# Replacements in a minibinder against a CARD domain-containing protein

The target is a CARD domain-containing protein from Percomorphaceae.

Target sequence: MTSIISEPGWHFVDRHRIALIDRVSDTVAILDKLLDKGLISEERFDAVRALNTTQDQMREIIKSVKSTNAAKDAFYEILNGMKALMPLMSELEGSQ

Starting binder sequence: SPRLHVRAYMRKIERGKRKLERAIENGDARAVRRLMKVLRNMNDSAEDELEEAGVSNEEIDEVMRALNALLEEVSAAMAAL

Predicted starting complex, target first:
Amino acid sequence: MTSIISEPGWHFVDRHRIALIDRVSDTVAILDKLLDKGLISEERFDAVRALNTTQDQMREIIKSVKSTNAAKDAFYEILNGMKALMPLMSELEGSQ
Amino acid sequence: SPRLHVRAYMRKIERGKRKLERAIENGDARAVRRLMKVLRNMNDSAEDELEEAGVSNEEIDEVMRALNALLEEVSAAMAAL
């Protein structure tokens, strides 16, 4: 597993916060995967899913994983494994 | 108050810009790396602090955008120095 956190800068998730909020709409799939990995509780899943916009949902998803580099790495791996996000992830990784 | 919290963050960002300018002028790579650490810590806590202060999502996004732009400048300086 290659860790983005080994760079002297900042983690991929932190660097690309705005782009993730603005351009990721498949938030329910991400929430399902976070729940499966034990990274959020059922209560947190329900609270985030109830928000009216994908932007607000993504803000809360990022808040849920930003406390540790391990959680950020897991979130990155979820994003990197989603075929629908491949163009976005390729673009963001090229801008590093 | 929400406005005071936003102003405080914008002042911190402006101080960071001045510190970066001086570090670049002096070729001071260590100062740039120290600034990166300070700004990363700020980036980790700013959103929650602003939200607790009652700042709107739009204003939080403006602060986070300004902070992210400074972090990009600092990252570029780390690569150059």
């Amino acid at each position: 597993m290659t860790s983005i956190i080994s760079e002297p800068g900042w983690h991929f998730v932190d660097r690309h916060r705005i782009a993730l909020i603005d351009r990721v709409s498949d938030t329910v799939a991400i929430l399902d995967k976070l729940l499966d990995k034990g990274l959020i509780s059922e209560e947190r899943f329900d609270a985030v899913r109830a928000l009216n916009t994908t932007q607000d949902q993504m803000r809360e998803i990022i808040k849920s994983v930003k406390s540790t580099n391990a959680a950020k790495d897991a979130f990155y791996e979820i994003l990197n494994g989603m075929k629908a996000l491949m163009p976005l992830m390729s673009e963001l990784e090229g801008s590093q | 108050s929400p406005r005071l919290h936003v102003r405080a963050y914008m002042r911190k960002i402006e101080r960071g810009k001045r510190k970066l300018e001086r570090a670049i002028e002096n070729g001071d790579a260590r100062a740039v790396r120290r600034l990166m650490k300070v700004l990363r810590n700020m980036n980790d806590s700013a959103e929650d602090e602003l939200e607790e202060a009652g700042v709107s999502n739009e204003e939080i996004d403006e602060v986070m955008r300004a902070l992210n732009a400074l972090l990009e400048e600092v990252s570029a300086a780390m690569a150059a120095l």

All structures and binding outcomes described here are computed predictions, not measurements.

## 1. p.Met36Gln

The replacement p.Met36Gln, in binder helix 2, is predicted to impair binding. Met36 only grazes target Trp10, yet with glutamine the binder cannot be placed reliably on the target. A polar amide may suit the edge of this aromatic ring less well than methionine does. The starting design remains the incumbent.

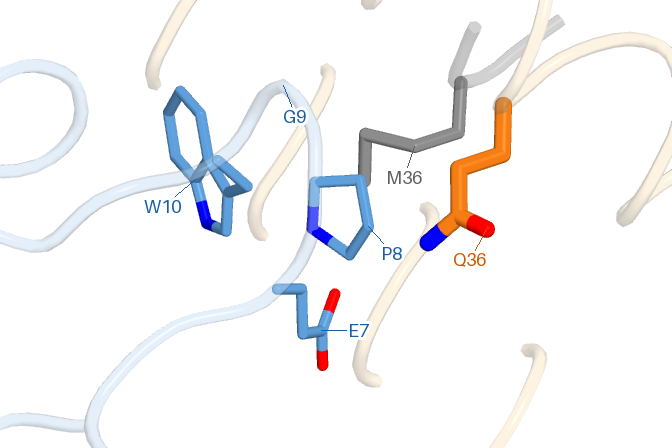
Binder p.Met36Gln near target Glu7, Pro8, Gly9 and Trp10, with the old side chain gray, the new one orange and target residues blue. Dashes in these pictures mark polar contacts in a single prediction; the discussion ignores those that don't recur across predictions.

## 2. p.Glu51Lys

Reversing a helix 2 charge with p.Glu51Lys is predicted to impair binding. Glu51 forms a salt bridge with target Lys63 while lying near the like-charged target Glu60. The mutant's binding mode is uncertain, but turning attraction to Lys63 into repulsion is a plausible cause. Glutamate stays.

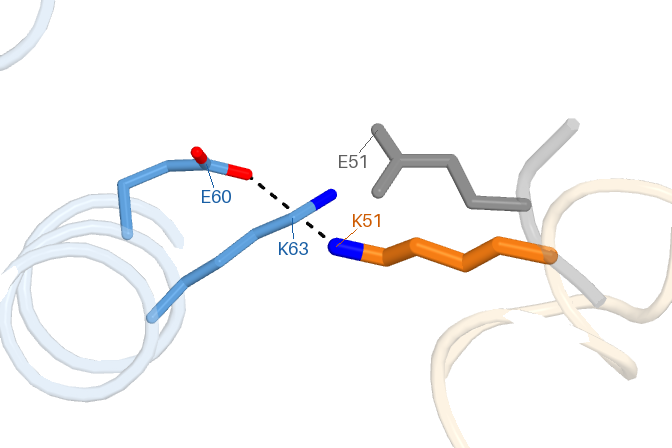
Binder p.Glu51Lys with target Glu60 and Lys63.

## 3. p.Asn57Tyr

In binder helix 3, p.Asn57Tyr is predicted to impair binding and is dropped. Asn57 hydrogen-bonds to target Asp56 and rests against target Arg59. No dependable complex emerges with tyrosine, whose bulky ring may be unable to reproduce the small amide's bonding geometry.

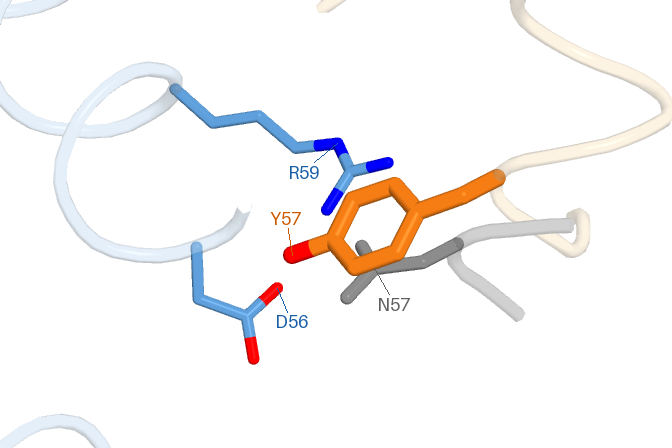
Binder p.Asn57Tyr with target Asp56 and Arg59.

## 4. p.Asp48Ala

Predicted binding is essentially unchanged by p.Asp48Ala in helix 2. Alanine gives up the salt bridge from Asp48 to target Lys66, and binder Glu47 loses its bridge to the same lysine, while binder Glu72 gains packing against target Arg15. This suggests that pairing with Lys66 adds little here. The incumbent is retained.

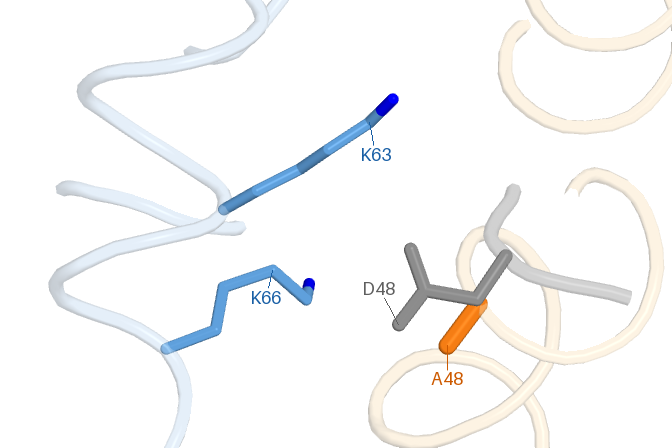
Binder p.Asp48Ala with target Lys63 and Lys66.

## 5. p.Asn68Leu

The helix 3 replacement p.Asn68Leu is predicted to impair binding. Asn68 hydrogen-bonds to the backbone of target Arg15, which a leucine side chain cannot do despite its similar size. Losing that bond may be why the mutant has no well-defined position on the target. Asparagine stays.

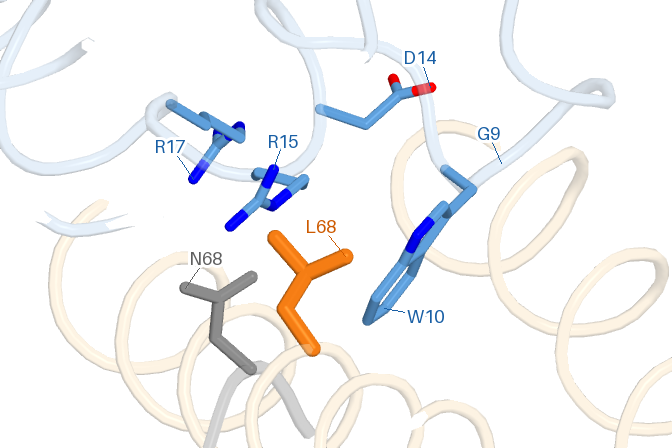
Binder p.Asn68Leu with target Gly9, Trp10, Asp14, Arg15 and Arg17.

## 6. p.Asn43Lys

Adding a positive charge to helix 2 through p.Asn43Lys is predicted to impair binding. Asn43 makes only marginal contact with target Asp14. Lysine could in principle pair with that acid, but the modelled complex is too uncertain to show its contacts. Repulsion from nearby target Arg17 is one possible reason. The mutant is discarded.

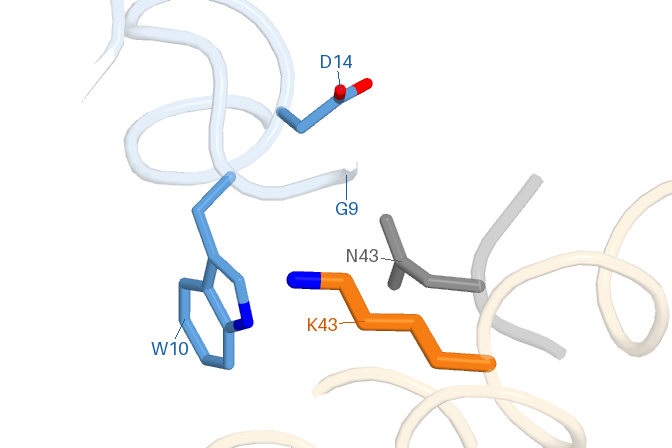
Binder p.Asn43Lys with target Gly9, Trp10 and Asp14.

## 7. p.Asn43Phe

At the same position, p.Asn43Phe is predicted to improve binding. The phenylalanine ring lies against target Asp14, which asparagine hardly reaches. Together with the lysine result, this suggests that the site rewards a broad, uncharged packing surface more than an opposite charge. This mutant becomes the incumbent.

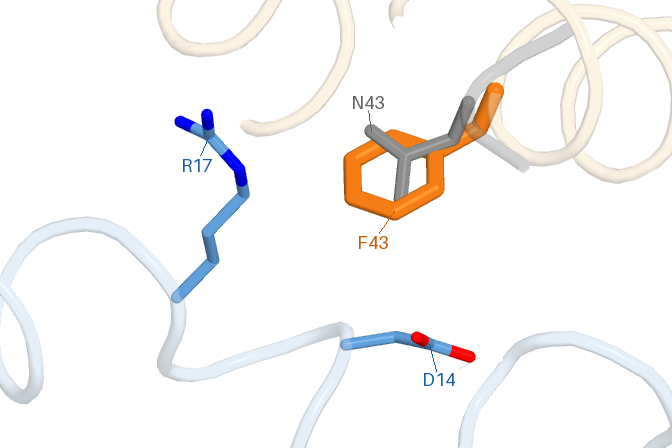
Binder p.Asn43Phe with target Asp14 and Arg17.

## 8. p.Glu72Trp

In helix 3, p.Glu72Trp is predicted to improve binding. Glu72 touches target Trp10 and forms a salt bridge with target Arg15. Tryptophan gives up the bridge but spreads across target Trp10, Arg15, His16 and Gln96, and hydrogen-bonds to the Arg15 backbone. The indole's wider coverage probably outweighs the lost charge pair.

Elsewhere, binder Met36 and Phe43 gain packing against target Trp10 and Arg17, respectively, and binder Arg65 pairs with target Asp22. Binder Asn57 loses its packing against target Arg59, and binder Asp61 its bridge to target Arg17. Trp72 is carried forward alongside Phe43.

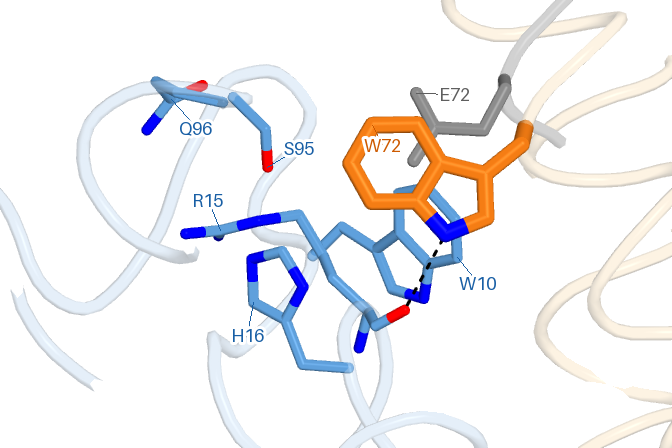
Binder p.Glu72Trp with target Trp10, Arg15, His16, Ser95 and Gln96.

## 9. p.Leu71Ile

Exchanging isomers in helix 3 with p.Leu71Ile is predicted to impair binding severely. Both side chains touch target Trp10. However, the contacts that binder Met36, Phe43 and Arg65 gain in mutant 8 disappear, while binder Asp61 recovers its bridge to target Arg17. Isoleucine branches closer to the backbone, which may alter how the helix sits against Trp10. Leucine stays.

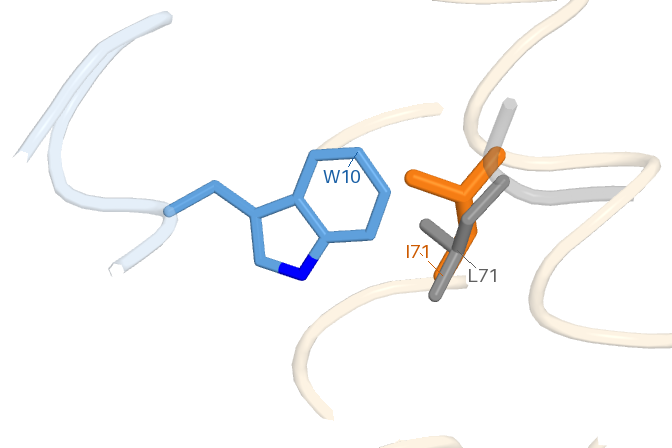
Binder p.Leu71Ile with target Trp10.

## 10. p.Arg40His

The helix 2 mutant p.Arg40His is predicted to impair binding and is not kept. In the incumbent, Arg40 lies against target Trp10 and hydrogen-bonds to the backbone of target Pro8 and Gly9. Histidine preserves the packing but loses the bonds, probably because it is too short to reach that part of the loop.

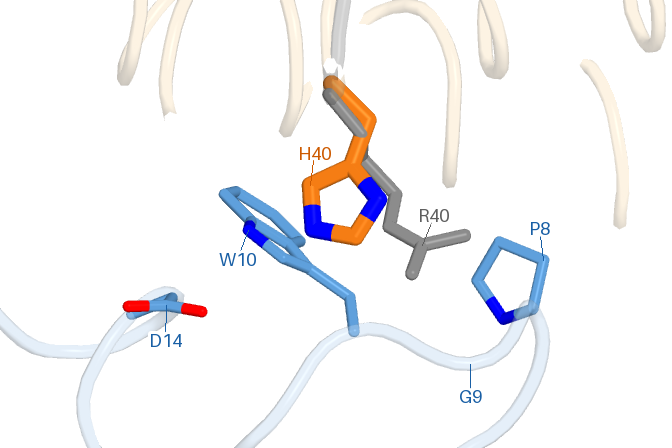
Binder p.Arg40His with target Pro8, Gly9, Trp10 and Asp14.

## 11. p.Glu51Lys

Now made alongside Phe43 and Trp72, p.Glu51Lys is predicted to impair binding greatly. Lysine forms a salt bridge with target Glu60 but puts a positive charge beside target Lys63, the partner of Glu51. Binder Met36 also loses contact with target Trp10, and binder Arg40 its bond to the target Gly9 backbone. The new charge pair apparently cannot substitute for the old one, and the incumbent stands.

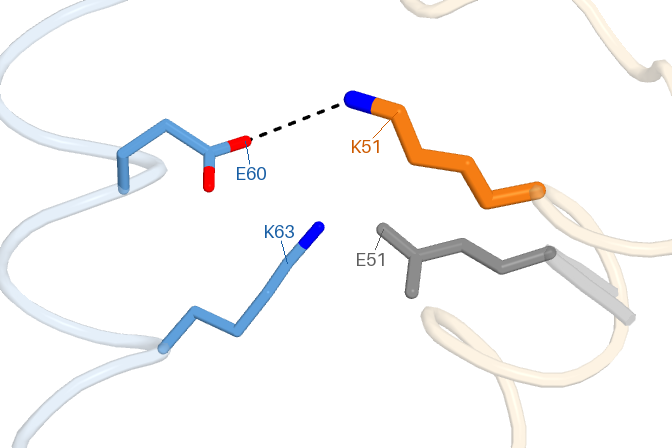
Binder p.Glu51Lys with target Glu60 and Lys63.

## 12. p.Ser75Asp

Placing an acid in helix 3 with p.Ser75Asp is predicted to improve binding. Serine and aspartate both rest against target Trp10, so the contacts do not explain the gain. The mutant becomes the incumbent, adding Asp75 to Phe43 and Trp72.

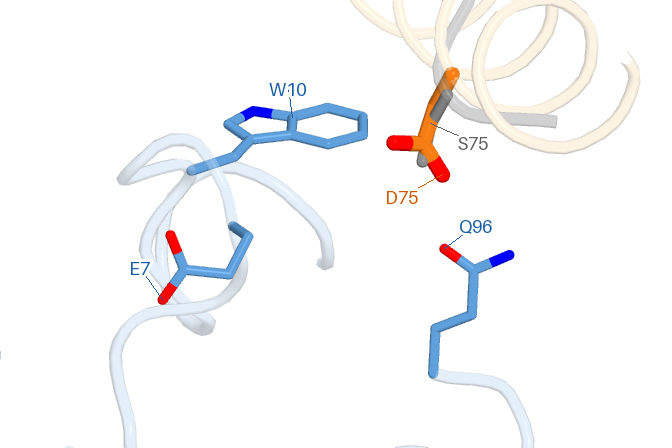
Binder p.Ser75Asp with target Glu7, Trp10 and Gln96.

## 13. p.Leu71Pro

The replacement p.Leu71Pro is predicted to impair binding sharply. Proline keeps leucine's contact with target Trp10 and adds target Ile4 and Ile5 as the binder moves on the target. Binder Ala29 and Val32 now meet target Met1, and binder Arg33 bonds to the target Thr2 backbone, but binder Arg40 loses its bond to target Pro8. Proline lacks a backbone amide hydrogen and may distort helix 3 at a cost the new contacts cannot repay. The incumbent is retained.

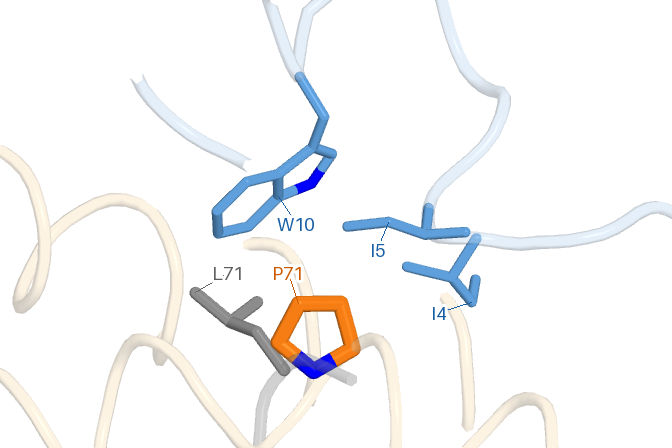
Binder p.Leu71Pro with target Ile4, Ile5 and Trp10.

## 14. p.Ser45Lys

With p.Ser45Lys in helix 2, predicted binding stays about the same. Neither side chain makes a lasting contact with the target, which probably explains why extra length and charge are tolerated. The replacement is not carried forward.

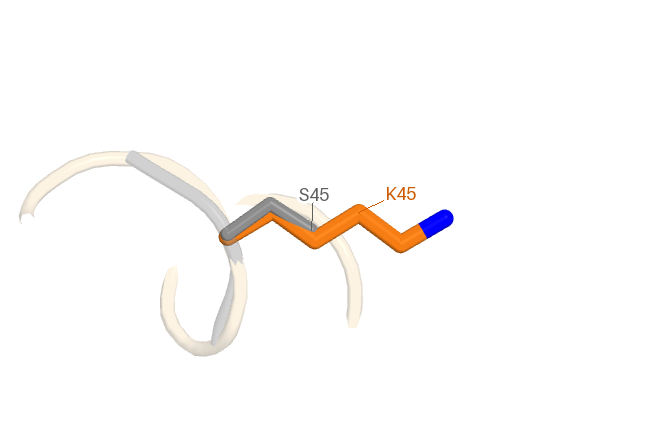
Binder p.Ser45Lys, with no target residue near enough to draw.

## 15. p.Arg40Tyr

The replacement p.Arg40Tyr is predicted to leave binding roughly unchanged. Tyrosine keeps arginine's packing against target Trp10 and trades the backbone bonds at target Pro8 and Gly9 for bonding to the target His11 backbone. It also touches and hydrogen-bonds to target Asp14, which no longer lies close to the like-charged binder Asp44. Given the histidine result, this position seems to need hydrogen bonding as well as packing. The incumbent keeps Arg40.

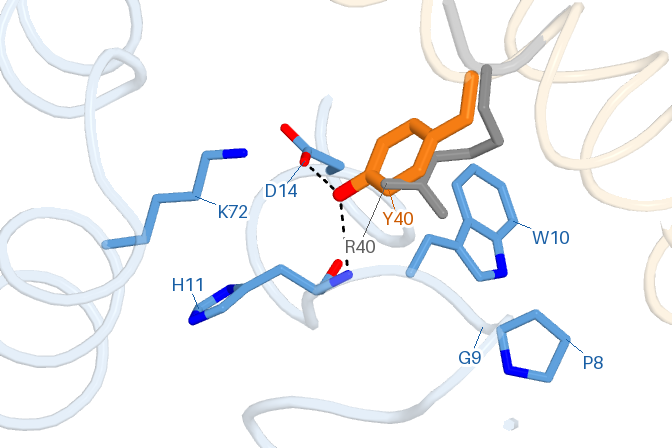
Binder p.Arg40Tyr with target Pro8, Gly9, Trp10, His11, Asp14 and Lys72.

## 16. p.Glu47Asn

Removing a helix 2 charge through p.Glu47Asn is predicted to impair binding severely. Glu47 forms salt bridges with target Arg17 and Lys66 and leans on target Lys63, whereas the shorter, neutral asparagine only hydrogen-bonds to Arg17. Since mutant 4 tolerates losing the Lys66 bridges, the charge pair with Arg17 may be the more important loss. Glutamate stays.

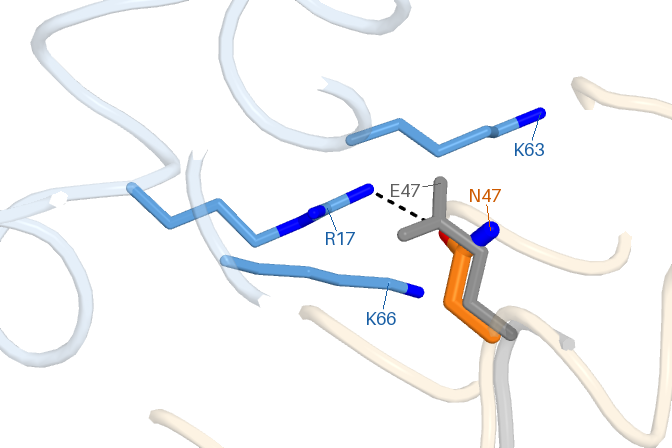
Binder p.Glu47Asn with target Arg17, Lys63 and Lys66.

## The final design

The best design overall is mutant 12, carrying p.Asn43Phe/p.Glu72Trp/p.Ser75Asp. Together these replacements are predicted to improve binding greatly over the starting design, and the interface is modelled with confidence.

Final binder sequence: SPRLHVRAYMRKIERGKRKLERAIENGDARAVRRLMKVLRNMFDSAEDELEEAGVSNEEIDEVMRALNALLWEVDAAMAAL

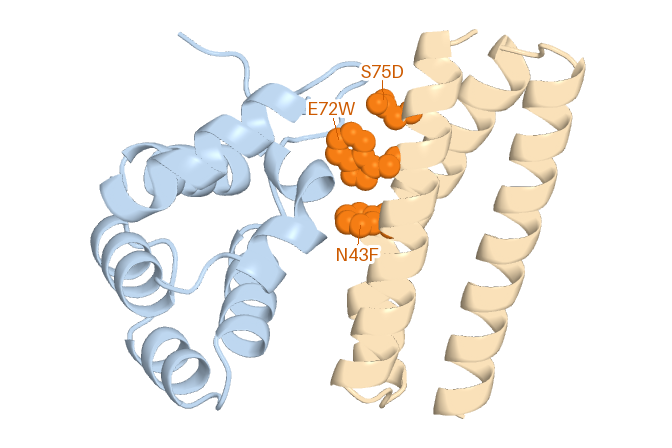
The whole final complex, with the target pale blue, the binder pale orange and the side chains that differ from the start as orange spheres.

## What this target wants from a binder

The predictions favor close packing around target Trp10 and the neighboring stretch from Asp14 to Arg17. On the binder, that means aromatic rings at Phe43 and Trp72, leucine at 71 and methionine at 36. Aspartate is favored over serine at binder position 75, for unclear reasons. Binder position 40 suits a side chain that both packs and hydrogen-bonds, such as arginine or tyrosine, while the small polar amides of binder Asn57 and Asn68 fare better than the alternatives tried.

Against the target's basic residues, the predictions favor acids: binder Glu47 facing target Arg17, and binder Glu51 facing target Lys63. Binder positions 45 and 48 appear more tolerant.

The predictions argue against binders with lysine at 43 or 51, isoleucine or proline at 71, a short neutral side chain at 47, glutamine at 36 or tyrosine at 57, and against replacements that sacrifice hydrogen bonding at 40 or 68.